# Mutating a nanobody against a nitrite reductase small subunit

The target is the small subunit of assimilatory nitrite reductase [NAD(P)H] from Planctomycetota.

Target sequence: MAEFVTVAKVGDIPPGQGQAFNVSGRMAAVFHNADGTYQAIDDFCPHMGASLAGGYVEDGVVMCPWHAWGFQLCDGAWIDNPKVKVDCFDVRVEGDQIQVRVNAKEE

Starting nanobody, numbered sequentially along the chain: QVQLVESGGGLVQAGGSLRLSCAASGSTSGIGTWGWYRQAPGKQRDFLAVIFGTGLTMYADSVKGRFTISRDNAKNTAYLQMNSLKVEDTAVYYCAAILALDPDLDYWGQGTQVTVSS

Predicted starting complex, target first:
């Protein structure tokens, strides 16, 4: 089981935005939701490899900035067809630290 | 297998409005997501608006409040209502569609020119 890695401090990711971090060899897109929670998914859009961290976010869905694929942050599923999805990662706040743990890619 | 045709482009004065249409033909069942993009000469193609199968919409900051995407599933058509047009909105406008059943394929129209004069 991979360890949690501190990626940022609370306040470093504005609400409604995401940032990408290298976590244990995988790129994680970490989003600060409007309700104060954090969610993390694989940063790699499976369509063309765009970074999802830079995408627009609305109602818990991030849109790939290149070709409008929308992924639900809660489970990584493509909004129009849940058979296509990206991995979700664990995220927690410990004190003022935002921490992410990536799982093995073959989950 | 799907063909997209944009219409409604043209010349308009700054402050004016245009409505773009994107009609799909061919094997159009299962279009999940529609998007609008534009490309000005010498620039990369820019995202403008998306409407997902659930009805959720998103907009680029540069057009939020001025542009509205909508869809009519019965006609296999998407629309972009563009208000308060500025000279910097001058570009070729493209629609795109993504089939939910074949997510490896996205379809693009050939584009329609929008020219905003001062």
């Amino acid at each position: 089981m991979a360890e949690f890695v501190t990626v940022a401090k609370v306040g470093d990711i504005p609400p409604g935005q995401g940032q990408a971090f290298n976590v244990s060899g995988r790129m994680a897109a970490v989003f600060h939701n409007a309700d104060g929670t954090y969610q993390a998914i694989d940063d790699f859009c499976p369509h063309m490899g765009a970074s999802l961290a830079g995408g627009y976010v609305e109602d818990g869905v991030v849109m790939c900035p290149w070709h409008a694929w929308g992924f639900q942050l809660c489970d990584g599923a493509w909004i129009d067809n849940p058979k296509v999805k990206v991995d979700c990662f664990d995220v927690r706040v410990e004190g003022d630290q935002i921490q992410v743990r990536v799982n093995a890619k073959e989950e | 297998q799907v063909q997209l045709v944009e219409s409604g482009g043209g010349l308009v004065q700054a402050g004016g409005s245009l409505r773009l249409s994107c009609a799909a033909s061919g094997s159009t069942s299962g279009i999940g997501t529609w998007g609008w993009y534009r490309q000005a000469p010498g620039k990369q193609r820019d995202f403008l608006a998306v409407i997902f199968g659930t009805g959720l919409t998103m907009y680029a900051d540069s057009v939020k409040g001025r542009f509205t995407i909508s869809r009519d599933n019965a006609k296999n058509t998407a629309y972009l209502q563009m208000n308060s047009l500025k000279v910097e909105d001058t570009a070729v406008y493209y629609c795109a569609a993504i089939l939910a059943l074949d997510p490896d394929l996205d379809y693009w129209g050939q584009g329609t020119q929008v020219t905003v004069s001062s």

All structures and binding changes here are computed predictions, not measurements.

1. F52Y/Y59F increases predicted affinity over the starting design and becomes the current lead. In CDR2, F52 lies against target M63, G70 and I79. Tyrosine keeps G70 and I79, trades M63 for A68, W69 and D80, and hydrogen-bonds to the target's A68 backbone. Binder residue 59 only grazes target Y56 either way, so the new hydroxyl is the likelier cause, though this pair cannot prove it.

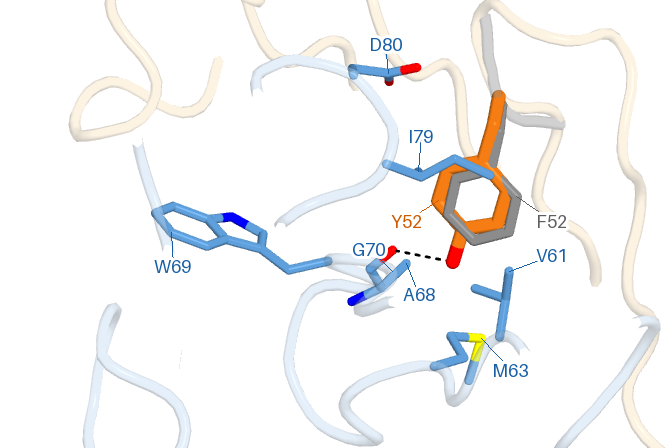
F52Y, with the old side chain gray, the new one orange, and target residues including A68, G70 and I79 blue. In every panel, a dashed line is a polar contact in that particular model; the text counts only contacts that most of the models share.

2. L56F/F59N is expected to be a much weaker binder than the current lead. L56, in CDR2, rests on target E58, D59, V61 and I79, while binder F59 is peripheral. An aromatic ring may fit poorly in the leucine's place, but the variant cannot be placed reliably on the target, and either mutation could be responsible.

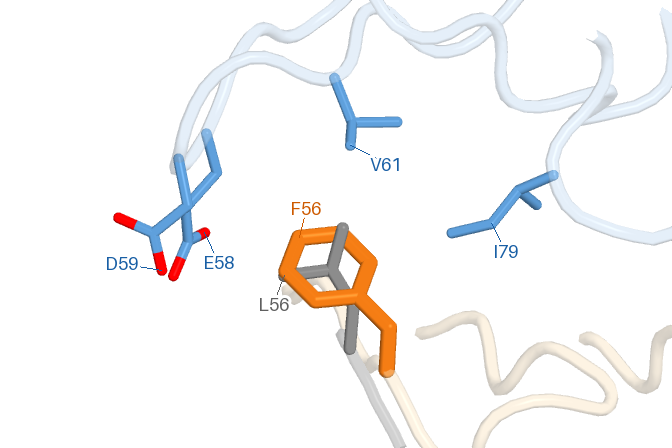
L56F with target E58, D59, V61 and I79.

3. With Y52S, predicted affinity decreases sharply, and no dependable binding mode emerges. Serine keeps a hydroxyl but is probably too short to reach the target's A68 backbone, and it has no ring to cover G70 and I79.

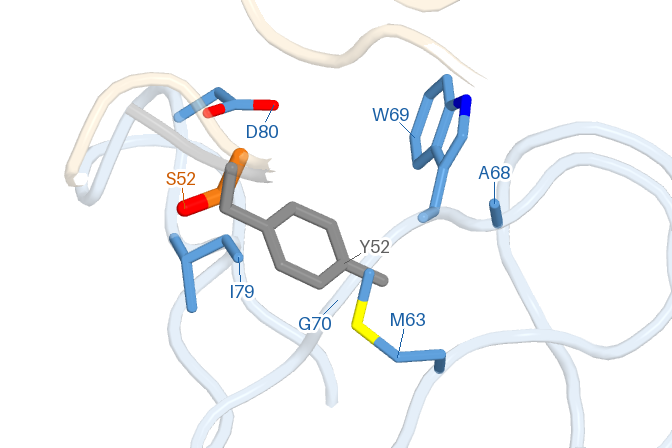
Y52S with target A68, W69, G70, I79 and D80.

4. T33S, in CDR1, gives a stronger predicted binder and is carried forward. Serine preserves the side-chain hydrogen bond to target D80, although the backbone bonds to D80 from binder residues 33 and 53 drop out, as does Y52's packing on target A68. The threonine methyl seems dispensable, but the contacts do not explain the gain.

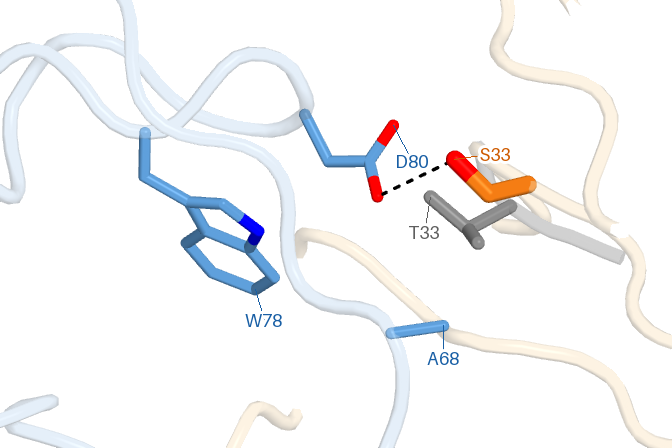
T33S with target A68, W78 and D80.

5. I98V leaves predicted affinity essentially unchanged, so the current lead stays. This CDR3 residue sits against target W69 and W78, and valine still reaches both, suggesting that isoleucine's extra carbon adds little.

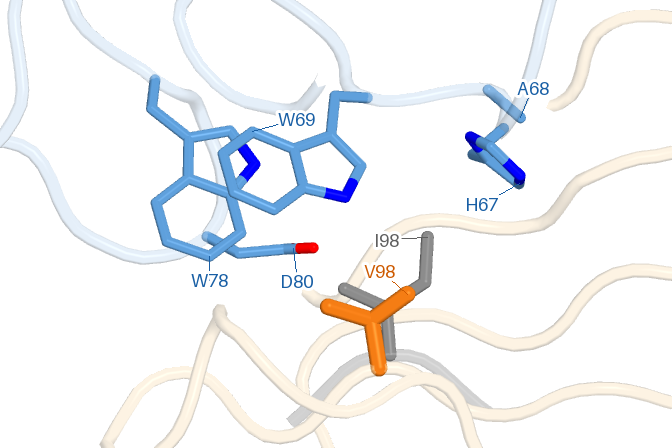
I98V with target residues including W69 and W78.

6. L56R/F59V brings a large decrease in predicted affinity. Arginine might look suited to target E58 and D59, but the binder's leucine also packs on target V61, where a charged group could be a poor substitute. With no trustworthy model of the complex and binder F59 changed too, that remains a guess.

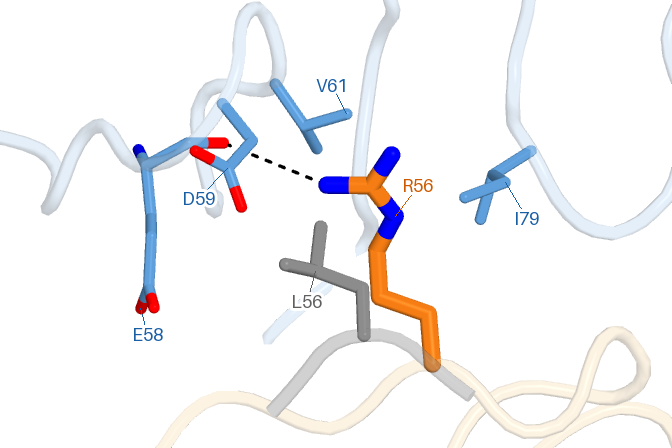
L56R with target E58, D59, V61 and I79.

7. Y52S/L56Y is expected to bind far more weakly, and its position on the target is uncertain. It removes the ring that anchors CDR2 at target A68, G70 and I79, and adds bulk beside target V61. Y52S was already very damaging alone, so we learn little about L56Y.

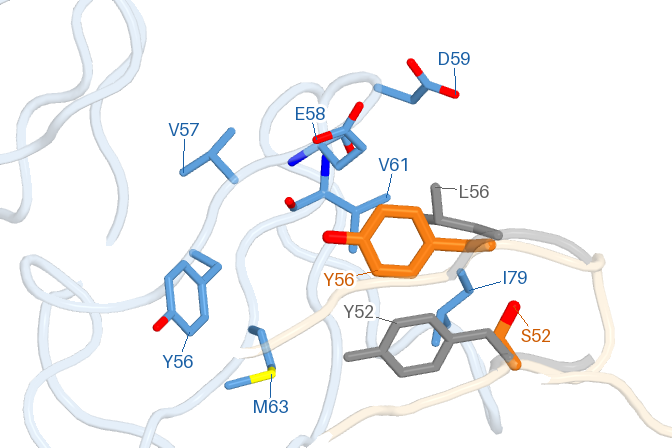
L56Y and Y52S, with the variant laid onto the earlier design's pose, near target residues including E58, V61, M63 and I79.

8. Predicted affinity decreases with G53D. Both glycine and aspartate at this CDR2 position only brush target D80. Bringing like charges together may be the cost, or the loop may need glycine's flexibility. New contacts elsewhere, including a salt bridge from binder K64 to target E58, do not compensate.

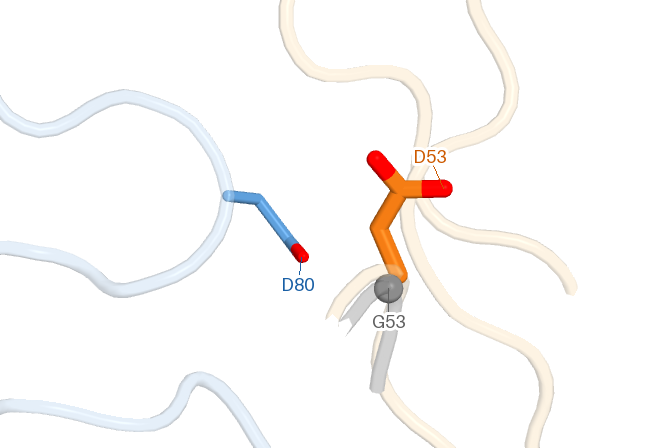
G53D with target D80.

9. A100V, in CDR3, makes no real difference to predicted affinity and is not kept. Alanine packs on target D80 and hydrogen-bonds through its backbone to N81; valine packs on both but loses that bond. Binder P103 gains a backbone bond to target H47 while I98 slips off target W78, so gains and losses plausibly cancel.

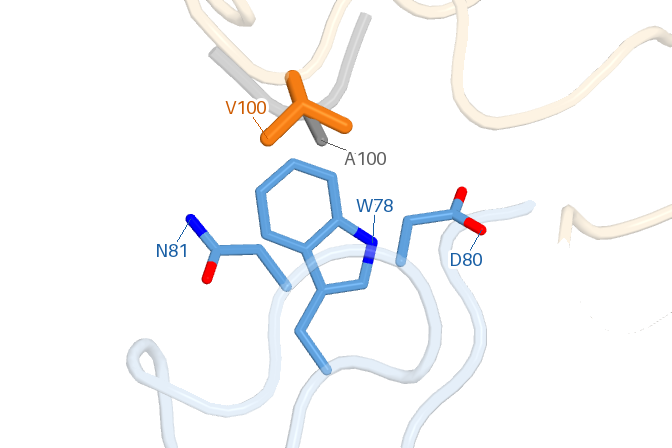
A100V with target W78, D80 and N81.

10. For L56Y/D106Y, the prediction is a much weaker binder. Tyrosines replace the leucine against target E58, D59 and V61 and a CDR3 aspartate that skims target H47, H67 and W69. No reliable complex is found. Every variant replacing binder L56 has ended this way, though always with a second mutation present.

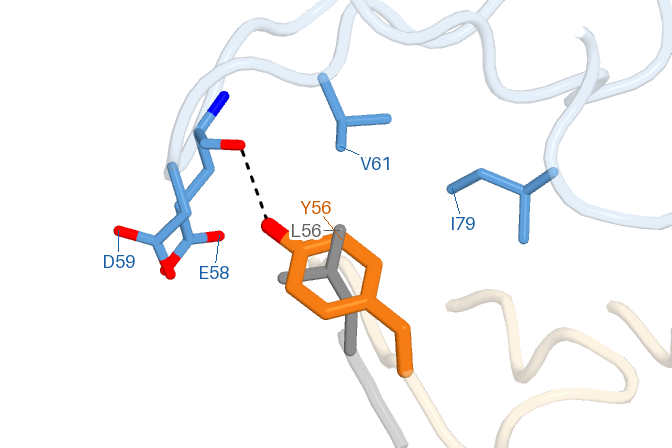
L56Y with target E58, D59, V61 and I79.

11. F59Y/L101D is expected to bind about as well as the current lead, which remains in place. Binder residue 59 still scarcely meets target Y56, and residue 101 in CDR3 has no persistent partner as leucine or aspartate. Both positions appear tolerant of these changes, even though the I98 contact with target W78 and the A100 bond to target N81 are lost.

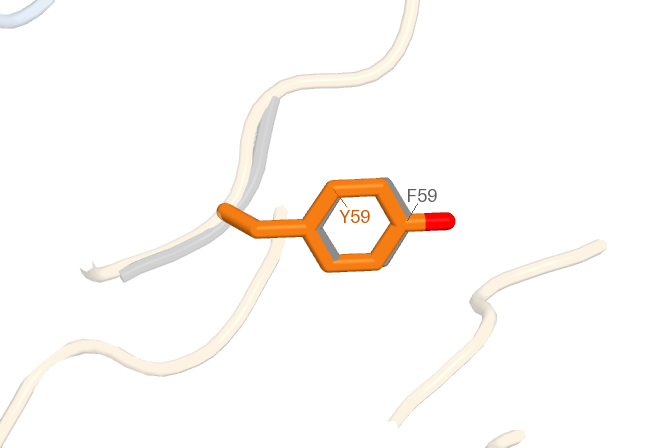
F59Y, with no target residue close enough to be drawn.

12. A100E/D106S decreases predicted affinity greatly. Glutamate loses alanine's packing on target D80 and the backbone bond to N81, while binder residue 106 stays marginal near target H47 and H67. As with G53D, an acid next to target D80 is a reasonable suspect, but D106S may contribute.

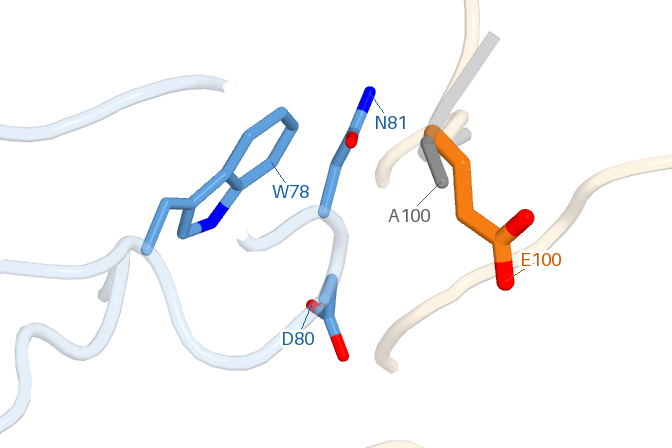
A100E with target W78, D80 and N81.

13. Predicted affinity increases with I98P/L99D, which takes over as the current lead. Proline keeps the packing on target W69 and W78, binder residue 99 remains at the fringe of W78, and framework Y37 gains a hydrogen bond to the target's H67 backbone. Proline may stiffen CDR3 in a useful shape, and aspartate may suit a position with so little contact, but their effects cannot be separated.

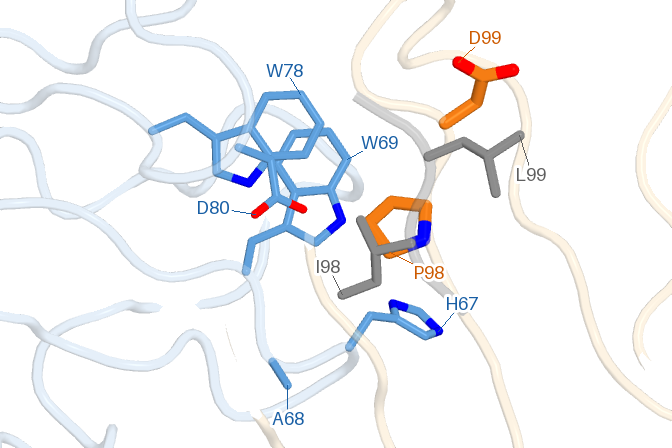
I98P and L99D with target residues including H67, W69 and W78.

14. S33H/P103F is expected to be a weaker binder. Histidine keeps the bonds to target D80, adds one to the H67 backbone and packs on A68 and W69. In CDR3, phenylalanine extends proline's contacts from target W69 and W78 to V84. Meanwhile, framework Y37 loses its bond to target H67, and binder F47 and D61 lose packing on target A68 and Y56, respectively. The larger side chains may gain local contacts by unseating the framework.

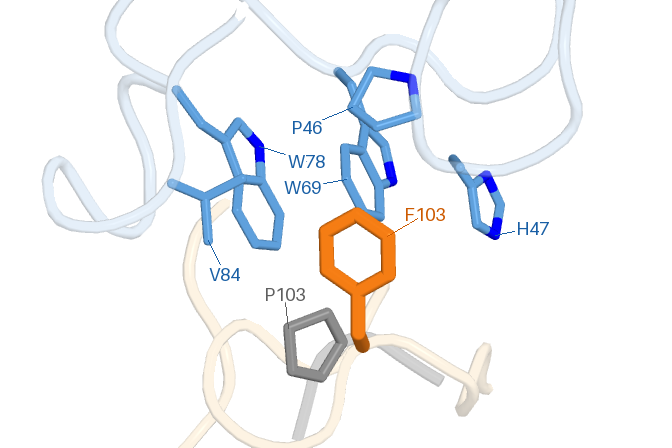
P103F with target residues including W69, W78 and V84.

15. Reverting Y52F on its own decreases predicted affinity. Phenylalanine still covers target G70 and I79 and regains M63, but cannot hydrogen-bond to the A68 backbone. This isolates the tyrosine hydroxyl and supports it as the source of the first variant's gain.

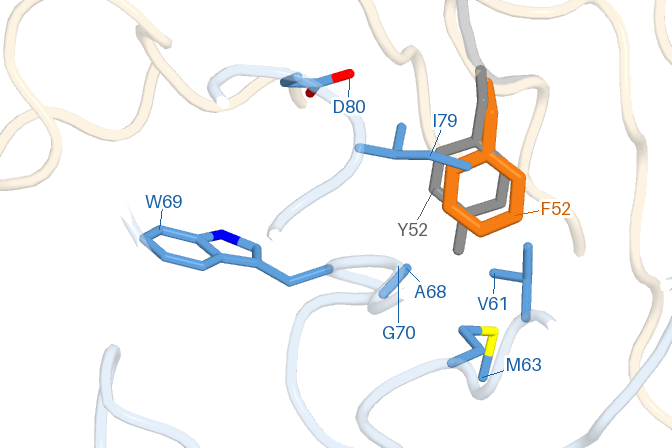
Y52F with target residues including M63, A68, G70 and I79.

16. V50L/M58E is predicted to bind much more weakly, with no convincing arrangement on the target. In CDR2, V50 touches target A68, and M58 spans target Y56, E58, V61 and M63. Glutamate would put a charge on that largely nonpolar patch, beside another acid, and leucine may crowd A68. Either could account for the loss.

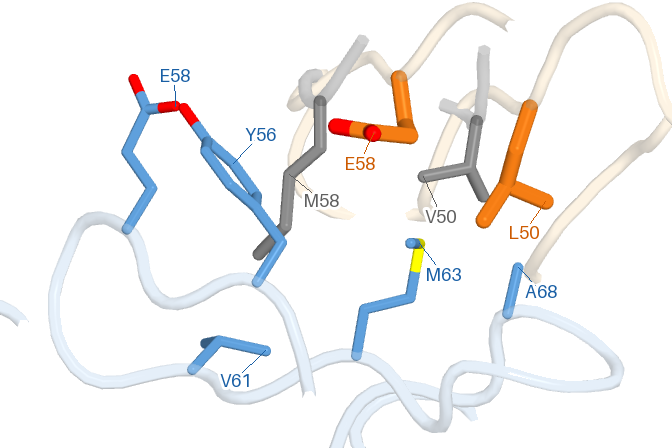
M58E and V50L with target Y56, E58, V61, M63 and A68.

17. Y52V/F59Y produces a steep decrease in predicted affinity. Valine reaches only target I79, giving up G70 and the A68 backbone bond. Framework Y37 also loses target H67, and binder F47 loses target M63 and A68. Since F59Y remains peripheral and appeared harmless earlier, removing the ring at 52 is the probable cause.

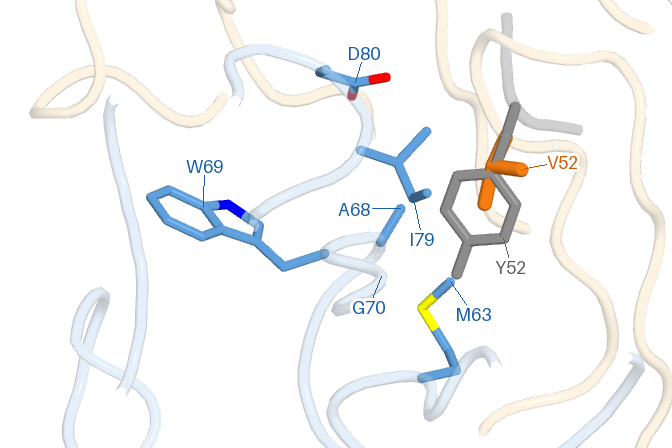
Y52V with target residues including A68, G70 and I79.

The best design overall is variant 13, carrying T33S/F52Y/Y59F/I98P/L99D. Its interface is modelled with confidence, and it is expected to be a much stronger binder than the starting nanobody.

Final sequence: QVQLVESGGGLVQAGGSLRLSCAASGSTSGIGSWGWYRQAPGKQRDFLAVIYGTGLTMFADSVKGRFTISRDNAKNTAYLQMNSLKVEDTAVYYCAAPDALDPDLDYWGQGTQVTVSS

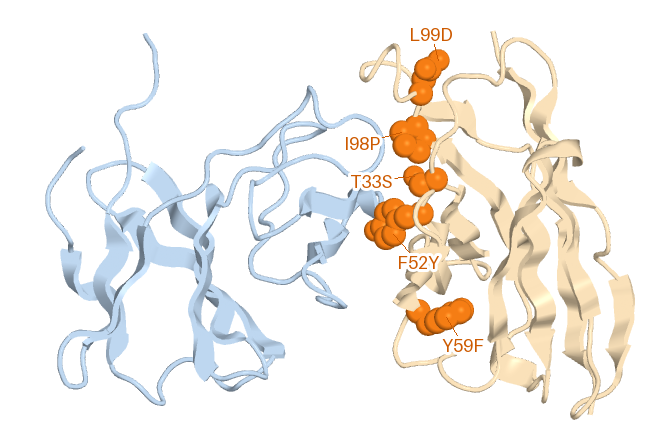
The whole final complex, with the target pale blue, the binder pale orange, and side chains that differ from the start as orange spheres.

For this target, the predictions most clearly favor tyrosine at binder position 52, with its ring on target G70 and I79 and its hydroxyl at the A68 backbone. They also favor a small hydrogen-bonding side chain at 33, serine over threonine, facing target D80. Compact nonpolar residues at 98 and 103 suit target W69 and W78, with P98 paired with D99 in the best design, and alanine or valine suits 100.

Binder V50, L56 and M58 cover the target surface around V61, M63 and A68 and look worth keeping, although none was mutated alone. The same caution applies to the framework contacts from binder Y37, F47 and D61. The predictions argue against small residues at 52, acids at 53 or 100 near target D80, and, less certainly, bulky or charged replacements at 56 and 58 or added bulk that disturbs the framework's fit.